The target is a DUF4878 domain-containing protein from Bacteroidaceae.

Target sequence: MKKLTMMLIAACGILLAACSSNTPTNTVEKAFDAMIKGDYETYVRSFYVEDKSEPEKVENDIQDLVKMIQRNAENHPEENIKSYEILKEESSKTGKWVRVGYKLIYQNGKETTSDFYLTKDEDGSWKIQMFGTDKLMEE

Starting minibinder sequence: MKVEDLKNDDEILEFLESLFDSGDEDAVDEFQELYRRISKDPKSYSNAVKMLAFAAEFRMAARAAASQ

Co-folded model of the target and the binder:
Amino acid sequence: MKKLTMMLIAACGILLAACSSNTPTNTVEKAFDAMIKGDYETYVRSFYVEDKSEPEKVENDIQDLVKMIQRNAENHPEENIKSYEILKEESSKTGKWVRVGYKLIYQNGKETTSDFYLTKDEDGSWKIQMFGTDKLMEE
Amino acid sequence: MKVEDLKNDDEILEFLESLFDSGDEDAVDEFQELYRRISKDPKSYSNAVKMLAFAAEFRMAARAAASQ
């Protein structure tokens, strides 16, 4: 009885960890959820920065960008994201790249469909590749 | 202002900030051309330019959709 109870507790712990997974789709959902609630820093920090050799400059660029997005969102609320839908998640041949398809619904009622391409950063988190994405899925 | 006349990082950043803030629907075409150039050769552009252009893209898409 007691040994079986301890095994069940450990199994439940494993399941809880699996439900709180580090996935490419989770990165995209977190970024869009953050933008919807006005947390633009979390959104910008989801971008993959290849060149980390100047970390203070990277931090300054992030903070400058966050201020600009915040100002734009206040001045042009019709361009803000109202809601989103995740459409697909597709891994490249090697698994290095993941394409996450999504639909955005804007406050002005318009809709767009697009993709983010993600790769793992050095800390193991999935980050959004900004540019150079045309052929990534063929890898 | 035309994208081909932008000579350096500071001019590109100033142009992007202007487009990002303006709400000008006519600026969408010039933004799309700059975005295309960055997409073709991203290593030629700074992180600041790439980050701002990438962040502006979804707002420009919303703006373009609104111009219908």

All structures and outcomes here are computed predictions, not measurements, and real binding may differ.

The first variant makes four mutations in the starting binder, which is the initial reference: phenylalanine 20 to histidine and aspartate 21 to serine in helix 1, serine 39 to arginine in helix 2, and phenylalanine 58 to threonine in helix 3. Phe20 rests against target Met68, Ile69 and Asn72, Asp21 pairs with target Arg71, Ser39 grazes target Phe131, and Phe58 sits among target Met35, Tyr43, Ile81 and Leu104. Predicted binding is about the same, so the reference stays. Thr58 gives up the ring's hydrophobic contacts and helix 1 loses some packing and its salt bridge, while Arg39 meets target Phe131 and pairs with target Asp134. Gains may offset losses.

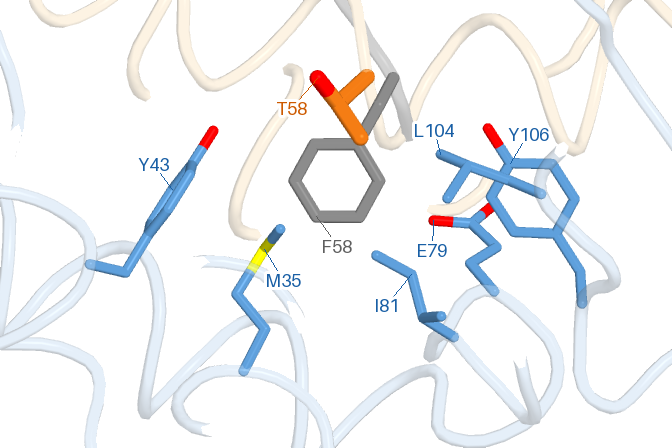
Phenylalanine 58 to threonine near target Met35, Tyr43, Ile81 and Leu104, with the old side chain gray, the new one orange and target residues blue. In every panel, a dashed line is a polar contact in that particular model; the text goes by what most predictions agree on, which may be fewer bonds.

Lysine 50 to glutamate reverses the charge of a helix 3 residue lying against target Phe131. By the score, the variant is level with the reference and is not retained. Glu50 touches the same ring, suggesting that this contact depends on the side chain's carbon stem more than its charge.

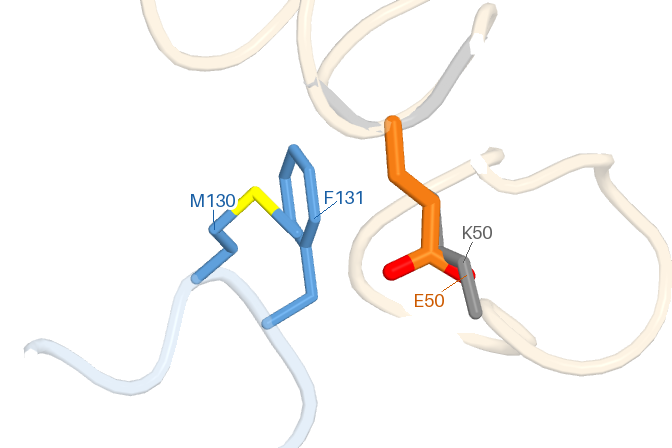
Lysine 50 to glutamate beside target Met130 and Phe131.

The next variant combines tyrosine 35 to leucine in helix 2 with alanine 48 to leucine, alanine 53 to valine and phenylalanine 54 to histidine in helix 3. Tyr35 contacts target Phe131, the alanines only skim the surface, and Phe54 nestles among target Phe47, Phe116, Ile128, Met130 and Phe131. Little changes in predicted binding, and the reference stands. Leu35 and Val53 both touch target Phe131, and Leu48 reaches target Asp61, Asp64 and Leu65, but His54 loses target Ile128. Added packing may compensate for a more polar ring in a hydrophobic site.

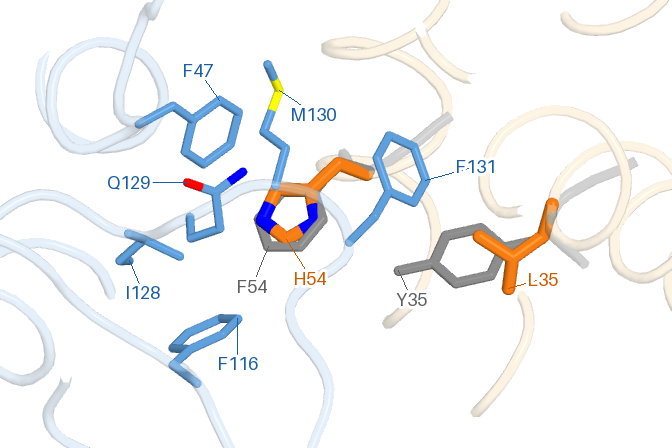
Phenylalanine 54 to histidine and tyrosine 35 to leucine, with target Phe47, Phe116, Ile128 and Phe131.

Alanine 62 to phenylalanine enlarges a helix 3 residue that touches target Glu79 and Tyr106 and shares a backbone hydrogen bond with target Asn108. The result is a near tie by the score, so alanine remains. Phe62 extends to target Glu78 and Asn108 but lacks the hydrogen bond. A nonpolar ring probably gains little among these largely polar neighbors.

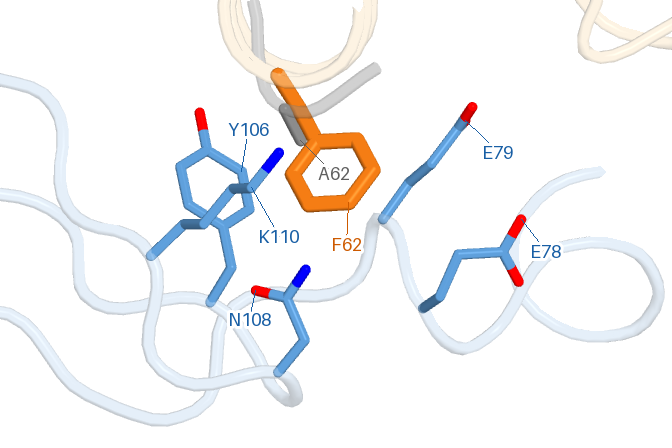
Alanine 62 to phenylalanine among target Glu78, Glu79, Tyr106 and Asn108.

Near the end of helix 3, alanine 66 to serine alters a residue that brushes target Asn108 and Lys110. The mutation is predicted to leave binding much as it is and is not adopted. Ser66 makes no lasting contact, so its hydroxyl apparently finds no partner on the target.

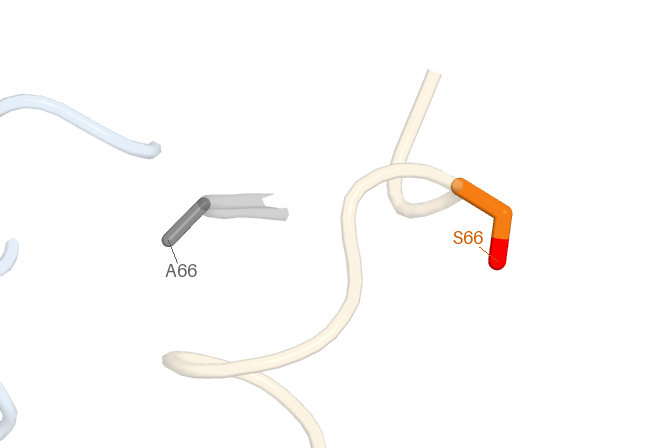
Alanine 66 to serine, with the old binder laid onto the new pose and no target residue near enough to draw.

Isoleucine 38 to tryptophan in helix 2 comes with asparagine 47 to serine, alanine 48 to lysine and alanine 62 to valine in helix 3. Ile38 leans on target Phe131, Asn47 and Ala48 lightly touch target Asp61, and Ala62 meets target Glu79, Tyr106 and Asn108. This variant is far inferior by the score. Lys48 gains a salt bridge to target Asp64, but Val62 loses the backbone hydrogen bond. Trp38 stays on target Phe131 while binder Pro42 leaves it, which may reflect crowding, although no single mutation can be blamed here.

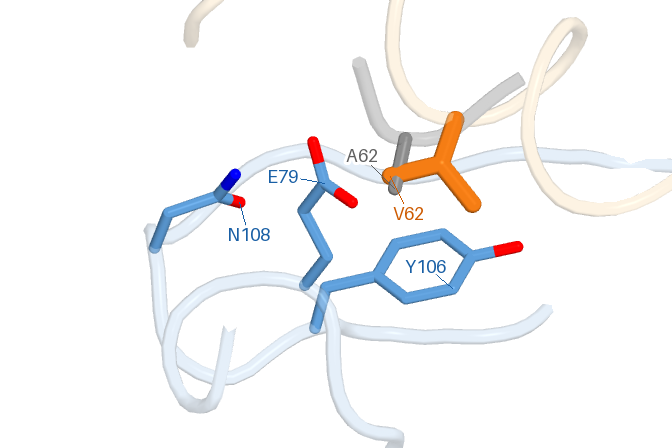
Alanine 62 to valine beside target Glu79, Tyr106 and Asn108.

Alanine 48 to isoleucine adds bulk where helix 3 just reaches target Asp61. Predicted binding hardly moves, and the reference is unchanged. Ile48 makes fuller contact with that aspartate, but binder Met51 loses target Asp61 and Ile62, so the packing seems merely redistributed.

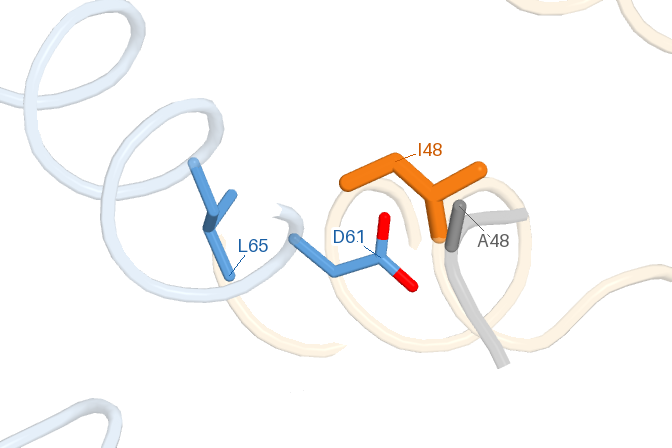
Alanine 48 to isoleucine next to target Asp61 and Leu65.

Alanine 62 to asparagine places an amide at the helix 3 position facing target Glu79, Tyr106 and Asn108. The mutation is predicted to boost binding, and the variant becomes the reference. Asn62 keeps the packing, hydrogen bonds to target Asn108, and adds both packing and a backbone hydrogen bond with target Lys110. A compact side chain that can donate and accept hydrogen bonds likely suits this polar patch better than alanine or phenylalanine does.

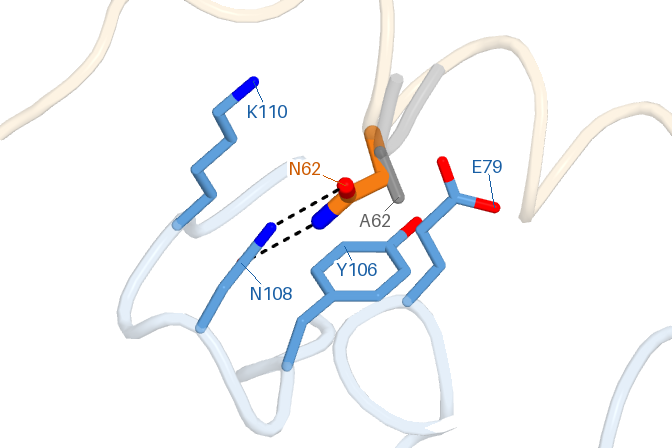
Alanine 62 to asparagine among target Glu79, Tyr106, Asn108 and Lys110.

Methionine 51 to leucine changes a helix 3 residue lodged against target Ile62, Leu65 and Met130. Superior by the score, this variant is the new reference, carrying Leu51 and Asn62. Leu51 trades target Ile62 for Phe47 and Asp61. Elsewhere, binder Lys43 gains a salt bridge to target Glu50, and binder Asn47 a hydrogen bond to the backbone of target Asp51. The branched side chain may seat the helix in a way that brings these polar pairs together.

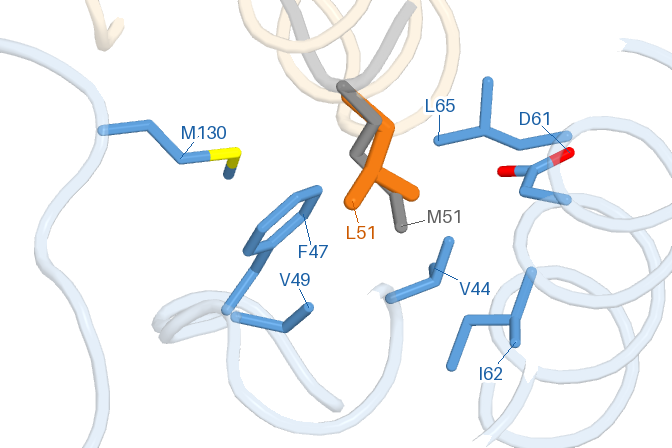
Methionine 51 to leucine, with target Phe47, Asp61, Ile62, Leu65 and Met130.

Glutamate 57 to lysine reverses a charge in helix 3 at a position with no persistent target contact. It is predicted to diminish binding. Lys57 only grazes target Tyr102, Ser114, Asp115 and Phe116, while binder Arg59 and Asn62 each lose an interaction with target Glu79. The effect may be indirect, as the local contacts do not explain it.

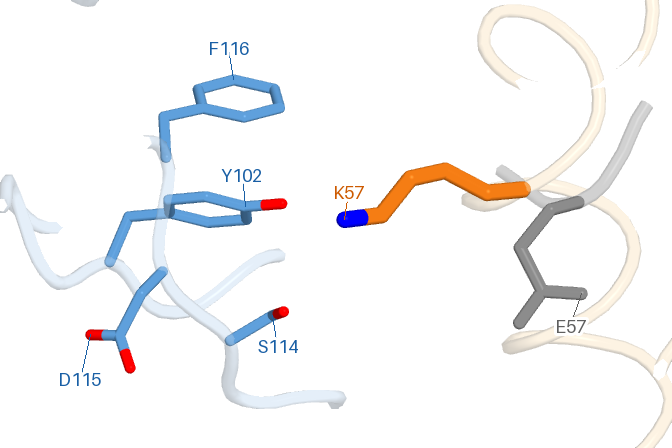
Glutamate 57 to lysine near target Tyr102, Ser114, Asp115 and Phe116.

Another variant joins glutamate 17 to methionine in helix 1, proline 42 to leucine and lysine 43 to tyrosine in the loop after helix 2, and arginine 63 to serine in helix 3. Glu17 touches target Met68 and Pro42 touches target Phe131, while Lys43 and Arg63 form salt bridges with target Glu50 and Glu79, respectively. Predicted binding falls sharply. Met17 and Leu42 keep their partners and Tyr43 hydrogen bonds to target Glu50, but both salt bridges disappear. Their loss, and that of proline's restraint on the loop, are plausible causes that this variant cannot separate.

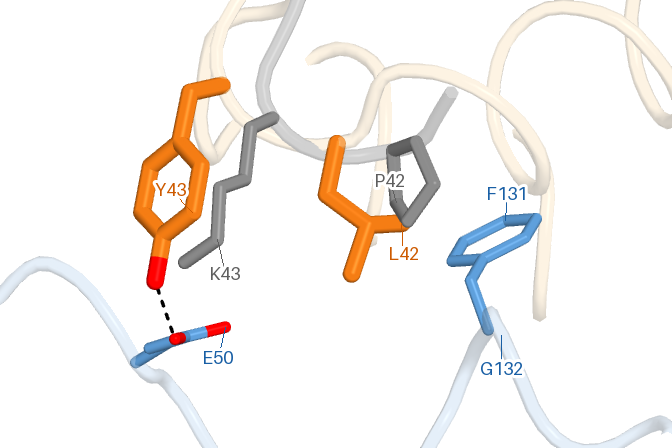
Proline 42 to leucine and lysine 43 to tyrosine, with target Glu50, Phe131 and Gly132.

Asparagine 47 to leucine replaces the helix 3 amide that hydrogen bonds to the backbone of target Asp51. By the score, the variant is inferior to the reference. Leu47 lies against target Val49 and Val58 instead, and this hydrophobic contact apparently does not repay the lost hydrogen bond.

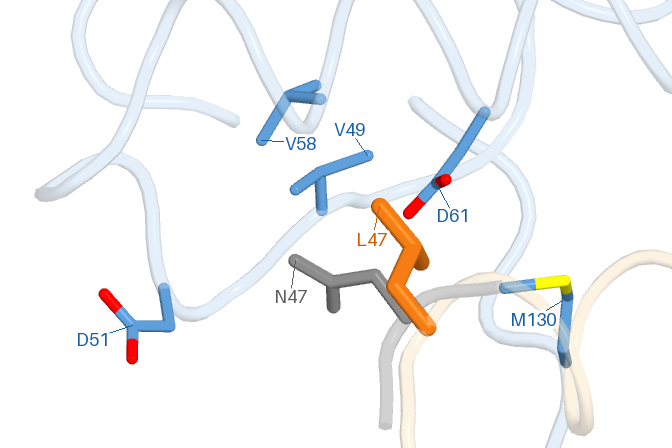
Asparagine 47 to leucine near target Val49, Asp51 and Val58.

In helix 1, aspartate 21 to methionine changes the salt bridge partner of target Arg71. Binding is predicted to be similar, and Asp21 is kept. Met21 stretches along target Met68 and Arg71, so packing may substitute for the charge pair.

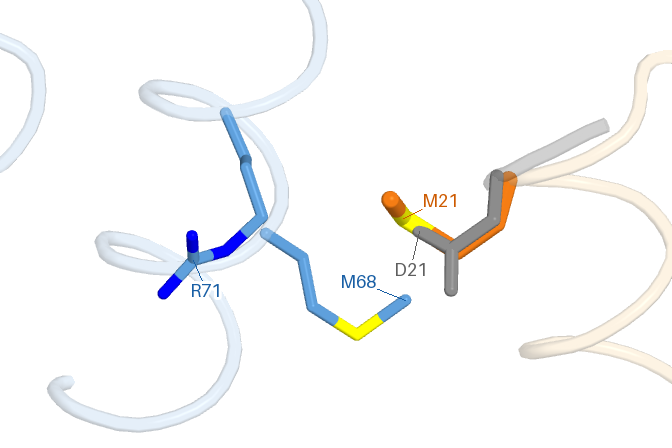
Aspartate 21 to methionine beside target Met68 and Arg71.

Isoleucine 38 to tyrosine introduces an aromatic ring where helix 2 meets target Phe131. The mutation is predicted to diminish binding greatly. Tyr38 still touches that residue, but binder Pro42 no longer does, and binder Lys43 loses its salt bridge to target Glu50. The larger side chain probably pushes the neighboring loop away from the target.

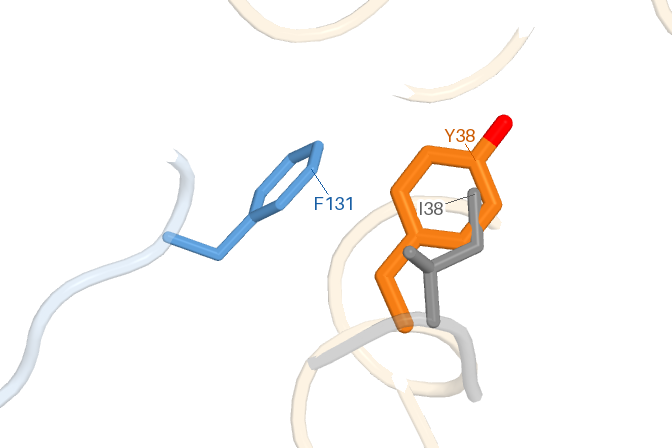
Isoleucine 38 to tyrosine against target Phe131.

Arginine 36 to alanine in helix 2 is combined with leucine 51 to methionine, alanine 56 to isoleucine and arginine 59 to serine in helix 3. Arg36 and Ala56 have no stable target contact, Leu51 touches target Phe47, Asp61, Leu65 and Met130, and Arg59 makes polar bonds with target Asn72, His76, Glu79 and Asn80. Together the mutations are predicted to boost binding, and all four enter the reference. Ser59 hydrogen bonds to target Asn72 and Glu79, the restored Met51 exchanges target Leu65 for Ile62, and Ala36 and Ile56 stay off the interface. Binder Ala55 now reaches target Ile69 and binder Arg63 bonds to target Asn72. The small serine may let helix 3 settle closer, but its contribution is not isolated.

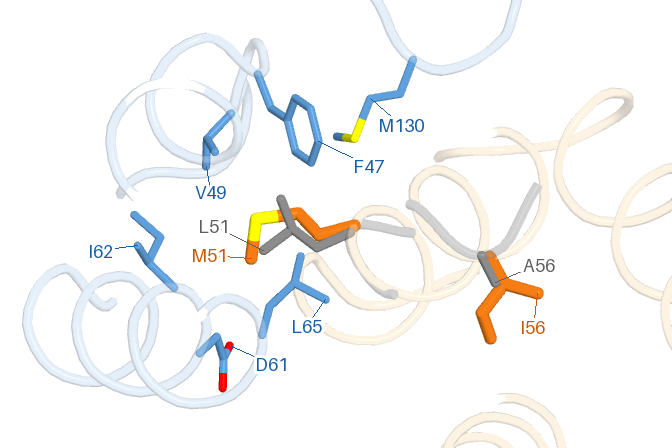
Leucine 51 to methionine and alanine 56 to isoleucine, with target Phe47, Asp61, Ile62, Leu65 and Met130.

Isoleucine 38 to phenylalanine in helix 2 accompanies asparagine 47 to arginine, methionine 51 to glutamate and alanine 66 to histidine in helix 3. Ile38 contacts target Phe131, Asn47 bonds to target Asp51, Met51 lies among target Phe47, Asp61, Ile62 and Met130, and Ala66 now meets target Tyr106 and Asn108. The variant proves far inferior by the score. The binder cannot be placed reliably, so its new contacts are unknown. A carboxylate in a largely hydrophobic site beside target Asp61 is one likely liability, and a ring at position 38 is another.

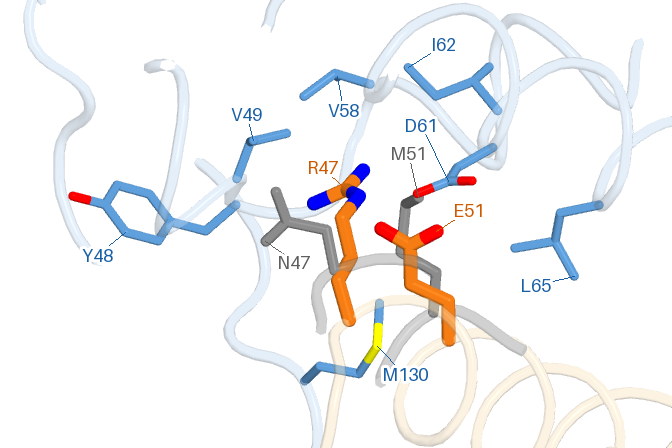
Methionine 51 to glutamate and asparagine 47 to arginine, with target Val49, Asp61, Ile62 and Met130.

Isoleucine 38 to tryptophan is next made alone, at the same helix 2 contact with target Phe131. A large drop in binding is predicted. Trp38 retains the contact, but binder Phe54 loses its own with that ring. As with tyrosine, the extra bulk appears to disturb the other binder residues gathered there.

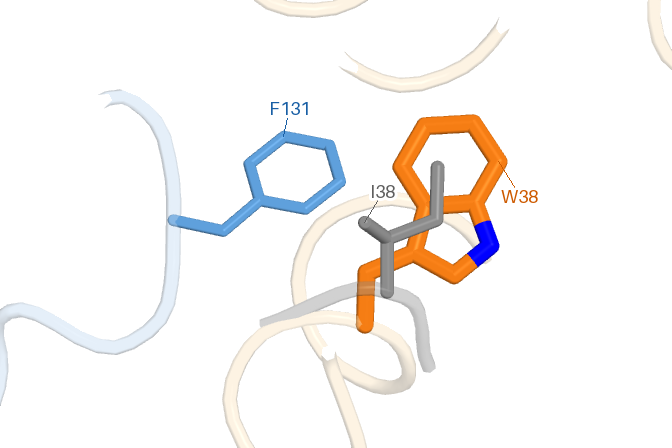
Isoleucine 38 to tryptophan against target Phe131.

Serine 59 to leucine replaces the helix 3 hydroxyl that bonds to target Asn72 and Glu79. The score marks this variant as inferior. Leu59 only brushes target Ile69 and Asn72, and binder Phe20 and Ala55 both lose target Ile69. Leucine seems to sacrifice the hydrogen bonds without finding useful packing in return.

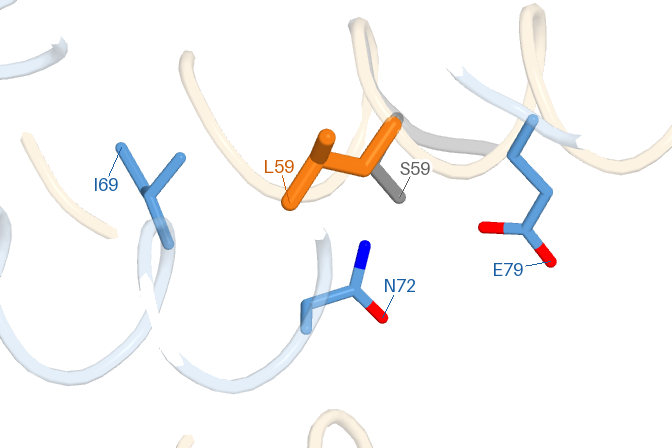
Serine 59 to leucine near target Ile69, Asn72 and Glu79.

Tyrosine 35 to tryptophan in helix 2 is tested with asparagine 47 to phenylalanine, phenylalanine 54 to methionine and serine 59 to aspartate in helix 3. Tyr35 touches target Phe131, Asn47 bonds to target Asp51, Phe54 fills the site around target Phe47, Phe116 and Ile128, and Ser59 bonds to target Asn72 and Glu79. The combination is predicted to diminish binding. Trp35 keeps its partner and Phe47 of the binder finds broad hydrophobic contact, including target Val44, Tyr48 and Val49. However, Met54 retains only target Met130 and Phe131, and Asp59 brings a negative charge close to target Glu79. An underfilled site and charge repulsion could both contribute.

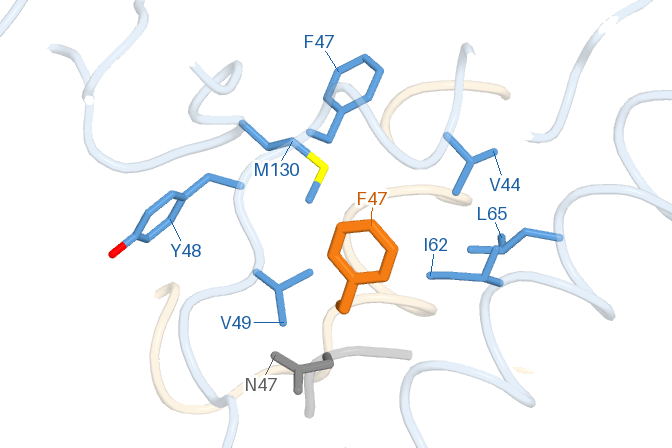
Asparagine 47 to phenylalanine among target Val44, Phe47, Tyr48, Val49, Leu65 and Met130.

The best design overall carries arginine 36 to alanine, alanine 56 to isoleucine, arginine 59 to serine and alanine 62 to asparagine, with position 51 back at methionine. It is far superior to the start by the score, and its interface is predicted with confidence.

Final sequence: MKVEDLKNDDEILEFLESLFDSGDEDAVDEFQELYARISKDPKSYSNAVKMLAFAIEFSMANRAAASQ

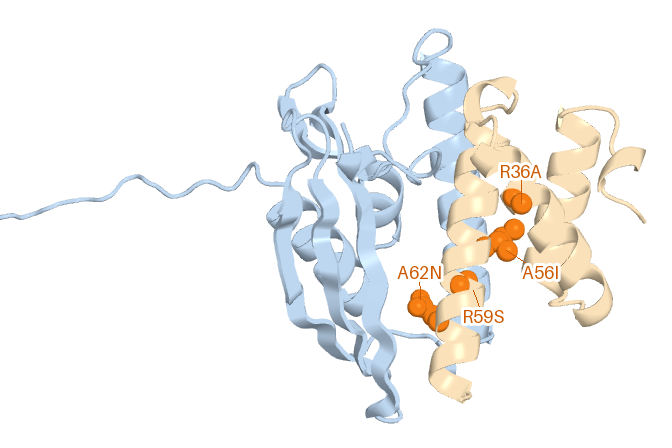
The final complex, with the target pale blue, the binder pale orange and side chains that differ from the start as orange spheres.

The predictions favor a binder whose helix 3 presents a hydrophobic center flanked by polar groups. Methionine or leucine at 51 and phenylalanine at 54 cover the surface around target Phe47 and Met130, while binder Phe58 occupies the site at target Met35, Tyr43 and Leu104. Neither ring is shown to be indispensable, since His54 and Thr58 are each tolerated alongside other mutations. Helix 1 adds Phe20 against target Met68 and Ile69. Binder Tyr35, Ile38, Pro42 and Lys50 surround target Phe131, where isoleucine at 38 is strongly preferred to the aromatic residues tried.

At the flanks, the predictions favor compact hydrogen-bonding side chains: Asn47 for the backbone of target Asp51, Ser59 for target Asn72 and Glu79, and Asn62 for the patch around target Tyr106. Binder Lys43 and Arg63 supply positive charges for target Glu50 and Glu79 and appear worth keeping. The predictions argue against aromatic bulk at 38, leucine at 47 or 59, and lysine at 57, and less certainly against acidic residues at 51 or 59. Simply adding hydrophobic contact at 21, 48 or 62 brings no predicted gain in binding.